Designing an antibody against a thioredoxin-like protein

The target is a thioredoxin-like fold domain-containing protein from a Dehalococcoidia bacterium: MAQRELYLYVVDGCETCQRARARLESCKTIAARGTLVVRSLSEPSTKRPAALVGVPSVMLEGEIIAMGTPDCCAVGALLAAMDRE

The starting binder is an antibody Fv with a heavy and a light chain: VH: DVQLQESGPSLVKPSQTLSLTCSVTGDSVTYFDSSWIRKFPGNRLEYMGYVMDDGYTYYNPSLKSRISITRDTSKNQYYLDLNSVTTEDTATYYCANQEPDYWGQGTLVTVSA VL: DIVLTQSPATLSVTPGNSVSLSCRASQSVSYGLHWYQQKSHESPRLLIKYASILESGIPSRFRGRGRGTRFRLSINSVETEDFGMYFCQQSFSDNLTFGGGTKLEIK

The predicted pose of the binder on its target:
């Protein structure tokens, strides 16, 4: 099973971002299917994706697949749906 | 398997608070994202809001001033309070998980003078 | 808010024929689109999650596909037990919304 990189885009001081990060970082179903990479737009070196319209946002393979505070099961099911394609 | 059961009044007068209980078996409300959905006459479904496993709530903006979703982990229950109801709040109310893929049986609440 | 528009509103079909139901989102929801069936006096039943994943216990004659803003639910060889309401629902954002439904009825 191929490992996928899941990007979580955040800004510093965003409470919703902190909540989303905590939920996704603790998620075993993501760990089984890929790697979570947190990107802060507050860091000068972080390139803003053209598709990004808000934070927090979850990106997979260049596409924003979820916004807000998705739970672990939701992200795991999204990864499974992509594997079927 | 997770099972959900709604309970509460079937008739509420306008301007009162509608209060419903969802009883959960087969999982703990501390590990179960809990939501309320309602179905109006005419088959329109509306997602009302949810409470996450850590206590965070999200409410549909159309209801935000009137709605409260809370839980009691010792009773393995969660609750809907909808304030200041009108006849437009007449609907079948379902409790469910956040997805939702587990639904209660639904309870019809009529708001009538 | 993300608006889901289902078409047609009513679909009349003879059992044994195949049908396709549409759901269009006002903005991209990626794969975050789900399909439910609701028969009279019953709770909604999840059929398809995340555009194309068949829920456990759902017959293989149901198939979902789509991504982004356009989604379809197909029922191959409709059976008498399939008549009822069908709803799409998006979970892309925290403000979950449902489509207006398609009624599948016997012709």
């Amino acid at each position: 099973m191929a490992q996928r990189e899941l990007y979580l885009y955040v800004v510093d001081g965003c409470e919703t971002c902190q909540r989303a990060r905590a939920r996704l970082e603790s998620c075993k179903t993501i760990a089984a299917r890929g790697t979570l990479v947190v990107r802060s737009l507050s860091e000068p070196s972080t390139k803003r994706p053209a598709a990004l319209v808000g934070v927090p946002s979850v990106m997979l393979e260049g596409e924003i697949i979820a916004m807000g505070t998705p739970d672990c099961c939701a992200v795991g099911a999204l990864l499974a749906a992509m594997d079927r394609e | 398997d997770v099972q959900l059961q709604e309970s509460g009044p079937s008739l509420v007068k306008p301007s009162q608070t509608l209060s419903l209980t969802c009883s959960v078996t087969g999982d703990s409300v501390t590990y179960f994202d809990s939501s309320w959905i309602r179905k109006f006459p005419g088959n329109r479904l509306e997602y009302m809001g949810y409470v996450m496993d850590d206590g965070y709530t999200y409410y549909n903006p159309s209801l935000k001033s009137r709605i409260s979703i809370t839980r009691d982990t010792s009773k393995n229950q969660y609750y809907l309070d909808l304030n200041s109801v009108t006849t437009e709040d007449t609907a079948t109310y379902y409790c469910a998980n956040q997805e939702p893929d587990y639904w209660g049986q639904g309870t019809l609440v009529t708001v009538s003078a | 808010d993300i608006v889901l528009t289902q078409s047609p509103a009513t679909l009349s079909v003879t059992p044994g024929n195949s049908v396709s139901l549409s759901c269009r989102a006002s903005q991209s929801v990626s794969y975050g689109l789900h399909w439910y069936q609701q028969k009279s006096h019953e709770s909604p039943r999840l059929l398809i999650k995340y555009a194309s994943i068949l829920e456990s216990g759902i017959p293989s004659r149901f198939r979902g596909r789509g991504r982004g803003t356009r989604f379809r639910l197909s029922i191959n060889s409709v059976e008498t037990e399939d008549f009822g309401m069908y709803f799409c629902q998006q979970s892309f954002s925290d403000n979950l919304t449902f489509g207006g439904g398609t009624k599948l009825e016997i012709k």

The heavy chain faces target R19 and R23, on a helix, and the loop holding T69 and D71. The light chain covers the target's strand from E63 to M67 and the largely nonpolar helix beginning around A74. Residues are numbered sequentially along each chain, rather than by an antibody scheme.

Every structure and binding effect here is computed, not measured. Each variant is built on the incumbent, the best design so far, and compared with it.

Problem: Heavy D33 forms a salt bridge with target R23 near the like-charged D71, heavy Y56 rests on target R19, and light Y31 lies against target M82 and E85. Does combining heavy D33S, heavy Y56W and light Y31N gain or lose affinity?

Solution: It is predicted to lose affinity. No reliable pose emerges, and the three mutations cannot be judged separately.

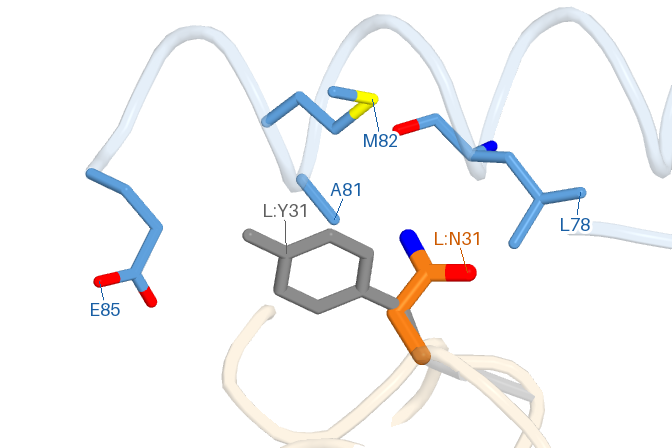
Light Y31N, laid onto the earlier pose near target L78, A81, M82 and E85, with the old side chain gray, the new one orange and target residues blue. Throughout, dashed lines are the polar contacts of just the one model drawn; the text counts only contacts that most of the models share.

Problem: Heavy D53 pairs with target R23, and light I53 touches target A81. Light F92 covers target I64 through M67, with a backbone-to-backbone hydrogen bond to M67. Do heavy D53Y, light I53T and light F92L together improve binding, or are they a liability?

Solution: They are a predicted liability, and the pose is uncertain. Losing a charge pair or nonpolar surface could each be responsible.

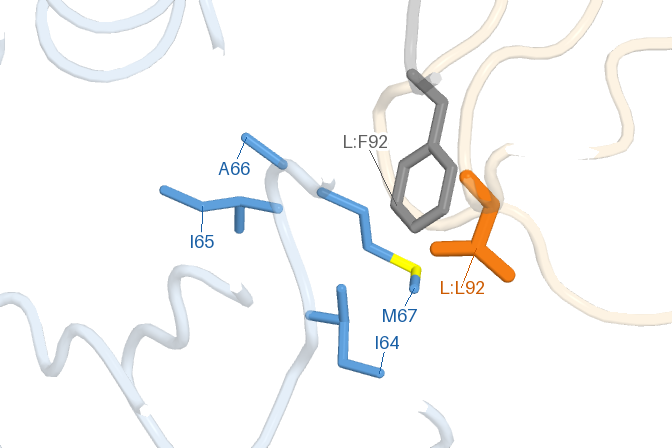
Light F92L beside target I64, I65, A66 and M67.

Problem: Heavy D53 bridges to target R23, the backbone of light S52 hydrogen-bonds to target R84, and light D94 bonds to the backbone of target T69. Do heavy D53Y, light S52N and light D94N undermine what the incumbent does well?

Solution: Yes, modelled binding worsens. With three mutations and no dependable pose, the cause stays open.

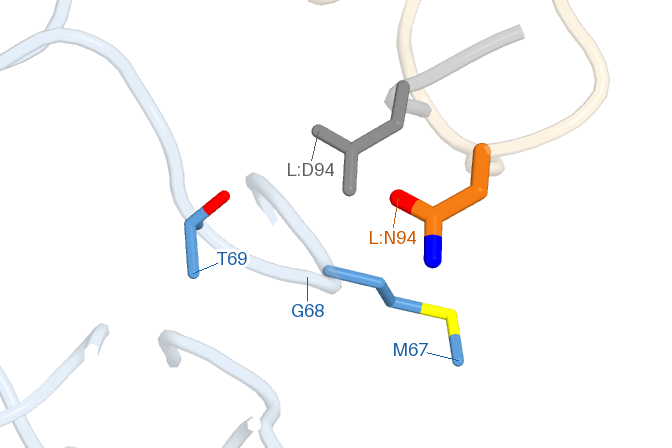
Light D94N beside target M67, G68 and T69.

Problem: The ring of heavy Y56 lies against target R19. Does heavy Y56E compromise binding?

Solution: Yes, predicted binding is compromised, and the binder has no convincing placement. Glutamate could attract arginine, but a flat ring probably supports that long side chain better.

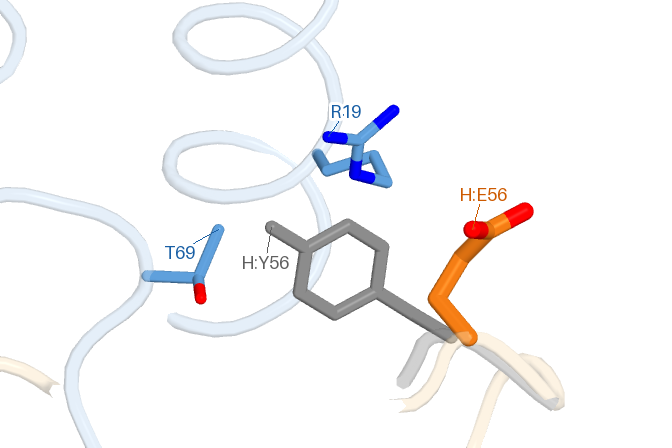
Heavy Y56E near target R19 and T69.

Problem: Heavy D33 sits between an attractive target R23 and a repulsive target D71. Does heavy D33Q weaken or strengthen the association?

Solution: It weakens the computed association and leaves the pose in doubt. The salt bridge may be worth more than the repulsion costs.

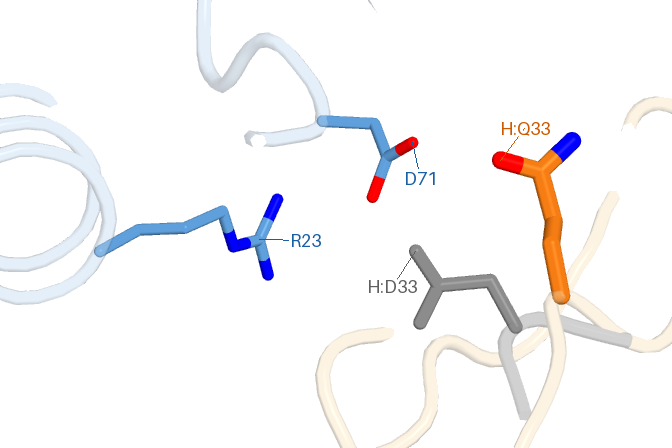
Heavy D33Q near target R23 and D71.

Problem: Light F92 spans the target strand from I64 to M67. Does light F92L alone gain or lose affinity?

Solution: It loses predicted affinity, with no trustworthy pose. Leucine is also nonpolar, so the strand seems to need the breadth of an aromatic ring.

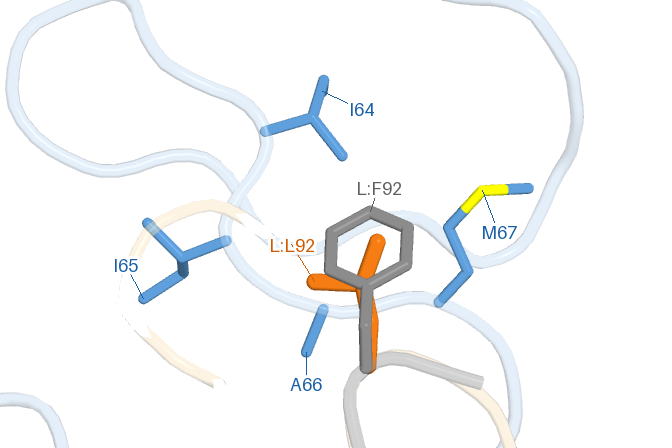
Light F92L, laid onto the earlier pose beside target I64 through M67.

Problem: Light Y50 nestles against target A74, A77 and L78. Does light Y50R improve binding, or is it a liability?

Solution: It is a liability in the prediction, which settles on no clear pose. Alanine and leucine side chains offer a charge no partner, which may explain the loss.

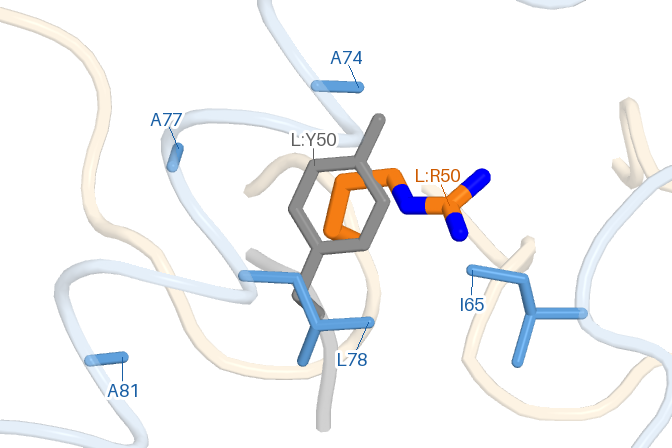
Light Y50R near target I65, A74, A77, L78 and A81.

Problem: Heavy F32 has no steady target contact, heavy Q98 only grazes target D71, and light S30 hydrogen-bonds to target E63 and touches I65. Do heavy F32M, heavy Q98G and light S30F undermine the incumbent?

Solution: No, they build on its predicted binding, and all three are carried forward. Light F30 packs against target E63, I65, L78 and M82, while neither new heavy residue makes steady contact. Light D94 picks up target G68, and light I53 leaves target A81. A ring joining strand and helix is a plausible reason, though the gain belongs to the trio.

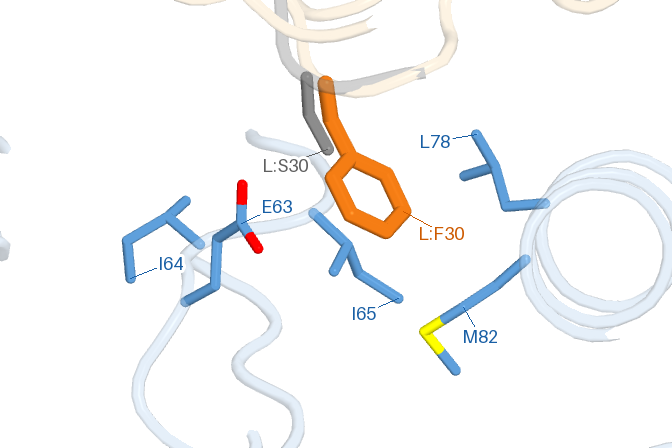
Light S30F among target E63, I64, I65, L78 and M82.

Problem: Light Y50 still rests on target A74, A77 and L78. Does light Y50W compromise binding?

Solution: Yes, predicted binding falls sharply, and no credible pose is found. The larger ring may fit this patch of helix poorly.

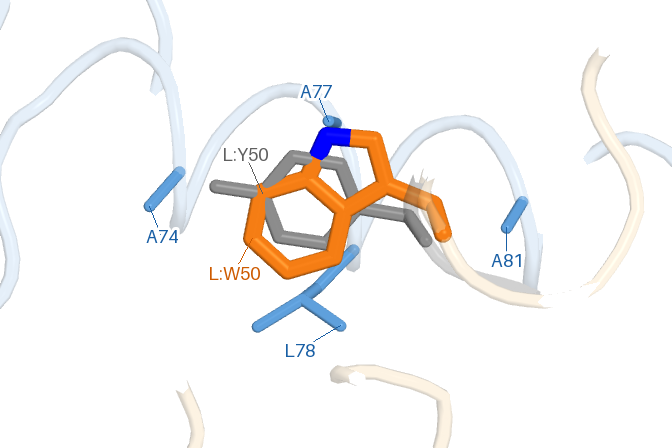
Light Y50W beside target A74, A77, L78 and A81.

Problem: Light F92 holds target I64 through M67, including the backbone bond to M67. Does light F92R weaken or strengthen the association?

Solution: It greatly weakens the modelled association, and the pose is unresolved. Like leucine, arginine lacks the ring, and it also brings charge to a nonpolar stretch.

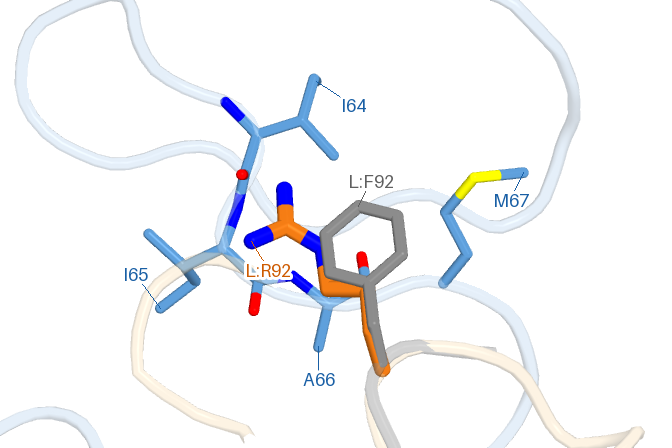
Light F92R, laid onto the earlier pose beside target I64 through M67.

Problem: Heavy M52 leans on target R23. Does heavy M52D gain or lose affinity?

Solution: It gains predicted affinity and becomes the incumbent. Heavy D52 forms a salt bridge with target R19, although light F30 loses touch with target M82. Between two arginines, an acid probably serves better than a neutral chain.

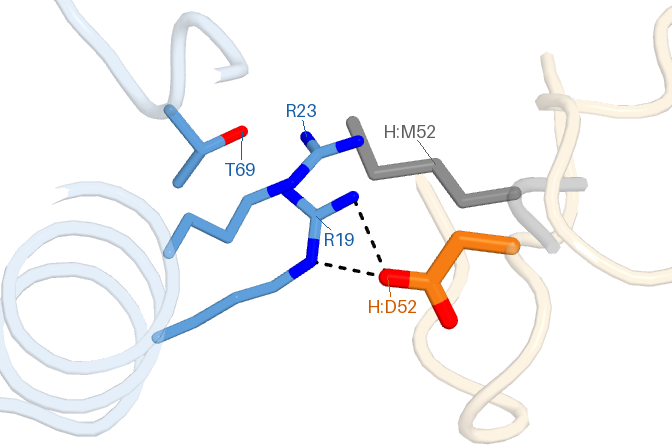
Heavy M52D near target R19, R23 and T69.

Problem: Heavy Y56 now hydrogen-bonds to target T16 as well as packing on R19. Does heavy Y56D improve binding, or is it a liability?

Solution: It is a large predicted liability. Heavy D56 touches target R19 and forms a salt bridge with it, and light F30 regains target M82, but the T16 bond is gone. Both acids tried here fare worse than tyrosine, suggesting that a charge pair cannot replace the ring.

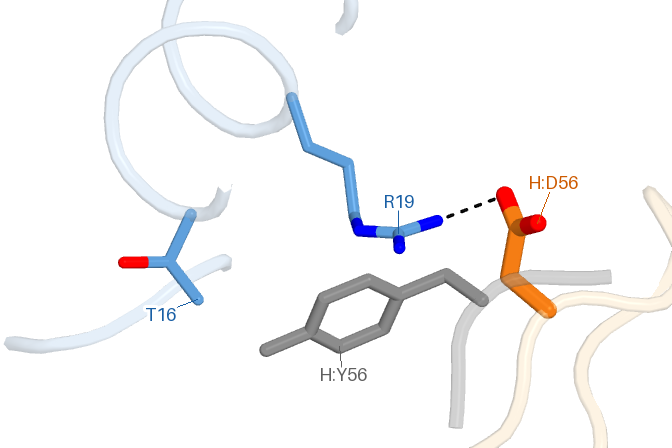
Heavy Y56D beside target T16 and R19.

Problem: Light F30 contacts target E63, I65 and L78. Does light F30L undermine what the incumbent does well?

Solution: Yes, computed binding drops steeply, with no firm pose. Leucine may be too small to span strand and helix.

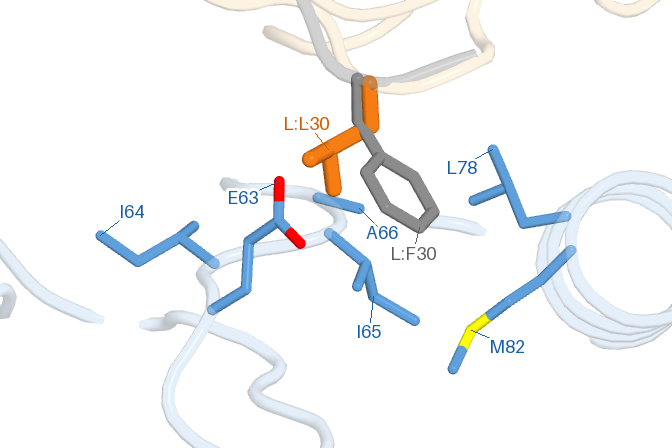
Light F30L, laid onto the earlier pose near target E63, I64, I65, A66, L78 and M82.

Problem: Light Y31 packs against target A81, M82 and E85 and hydrogen-bonds to E85. Does light Y31L compromise binding?

Solution: No, it strengthens predicted binding and is kept. Light L31 touches the same three residues without the hydrogen bond. Light F30 now reaches target M82, light I53 target A81, and light R67 target E85. A compact nonpolar side chain may let its neighbors settle closer.

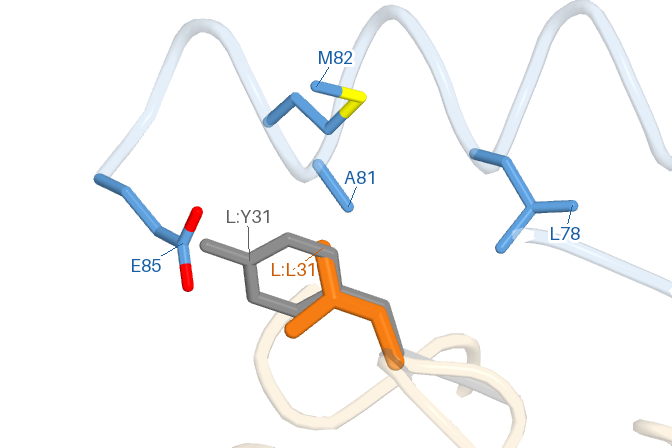
Light Y31L beside target L78, A81, M82 and E85.

Problem: Light L31 sits against target A81, M82 and E85. Does light L31H weaken or strengthen the association?

Solution: It weakens the predicted association. Histidine hydrogen-bonds to target E85 and keeps A81 but loses M82. Light S52 also loses its backbone bond to target R84, and light I53 its contact with target A81. As with tyrosine, bonding to E85 appears less valuable than snug packing.

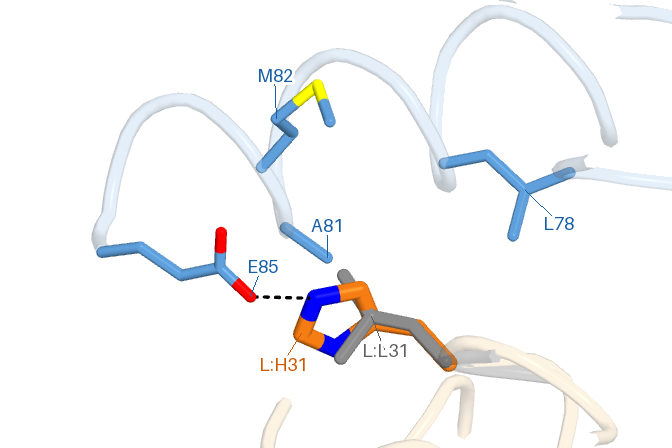
Light L31H beside target L78, A81, M82 and E85.

Problem: Light Y50 contacts target A74, A77 and L78 in an incumbent that now carries heavy D52 and light L31. Does light Y50W gain or lose affinity in this setting?

Solution: It loses modelled affinity. Tryptophan touches the same three residues, so the contacts do not explain the loss.

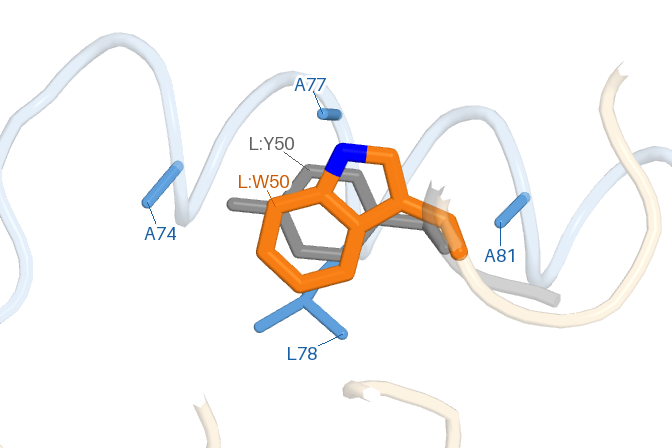
Light Y50W against target A74, A77, L78 and A81.

Problem: Light S52 hydrogen-bonds to target R84 through both backbone and side chain. Does light S52N alone improve binding, or is it a liability?

Solution: It improves predicted binding and is kept. Light N52 retains the backbone bond to target R84, while its side chain instead packs on target A81 and bonds to that residue's backbone. Light I53 adds target A80. The longer amide seems to reach the helix better, a benefit that was not apparent in the earlier losing combination.

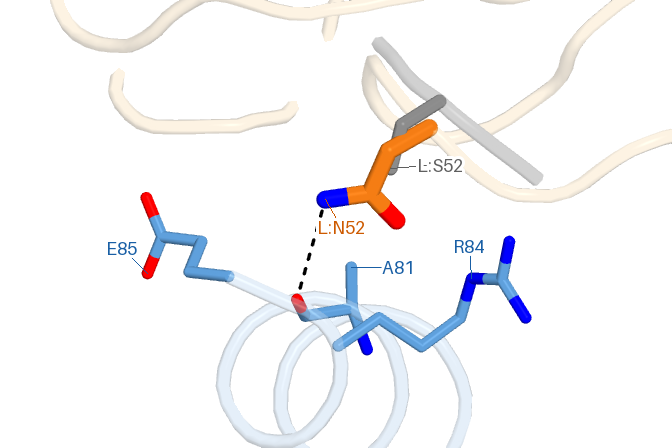
Light S52N near target A81, R84 and E85.

This variant is the best overall, with a confidently modelled interface and far better predicted binding than the start. It carries heavy F32M, M52D and Q98G and light S30F, Y31L and S52N: VH: DVQLQESGPSLVKPSQTLSLTCSVTGDSVTYMDSSWIRKFPGNRLEYMGYVDDDGYTYYNPSLKSRISITRDTSKNQYYLDLNSVTTEDTATYYCANGEPDYWGQGTLVTVSA VL: DIVLTQSPATLSVTPGNSVSLSCRASQSVFLGLHWYQQKSHESPRLLIKYANILESGIPSRFRGRGRGTRFRLSINSVETEDFGMYFCQQSFSDNLTFGGGTKLEIK

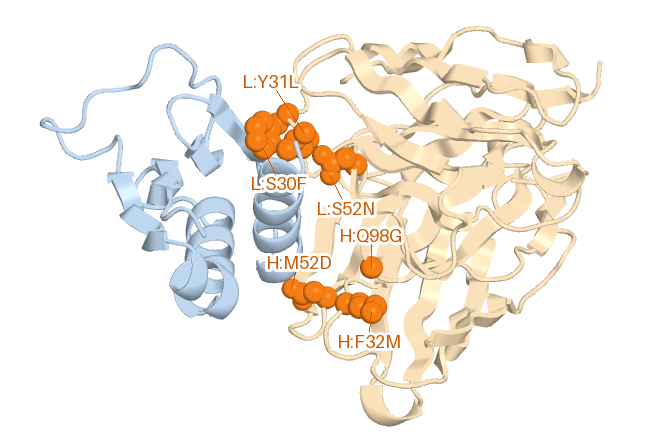
The whole final complex, target pale blue and binder pale orange, with side chains that differ from the start as orange spheres.

The predictions favor well-fitted nonpolar side chains over the target's strand and adjoining helix: phenylalanine at light 92 on I64 through M67, phenylalanine at light 30 between I65 and L78, tyrosine at light 50 on A74, A77 and L78, and leucine at light 31 on A81 and M82. Around the edge they favor asparagine at light 52 for target A81 and R84, aspartates at heavy 33 and 52 for target R23 and R19, and tyrosine at heavy 56 against R19. Light R67, never varied, pairs with target E63 and E85.

They count against arginine at light 50 or 92, leucine in place of either light-chain phenylalanine, tryptophan at light 50, and acids at heavy 56. At light 31 and heavy 56, they favor preserving the packing over trading it for a new hydrogen bond or salt bridge.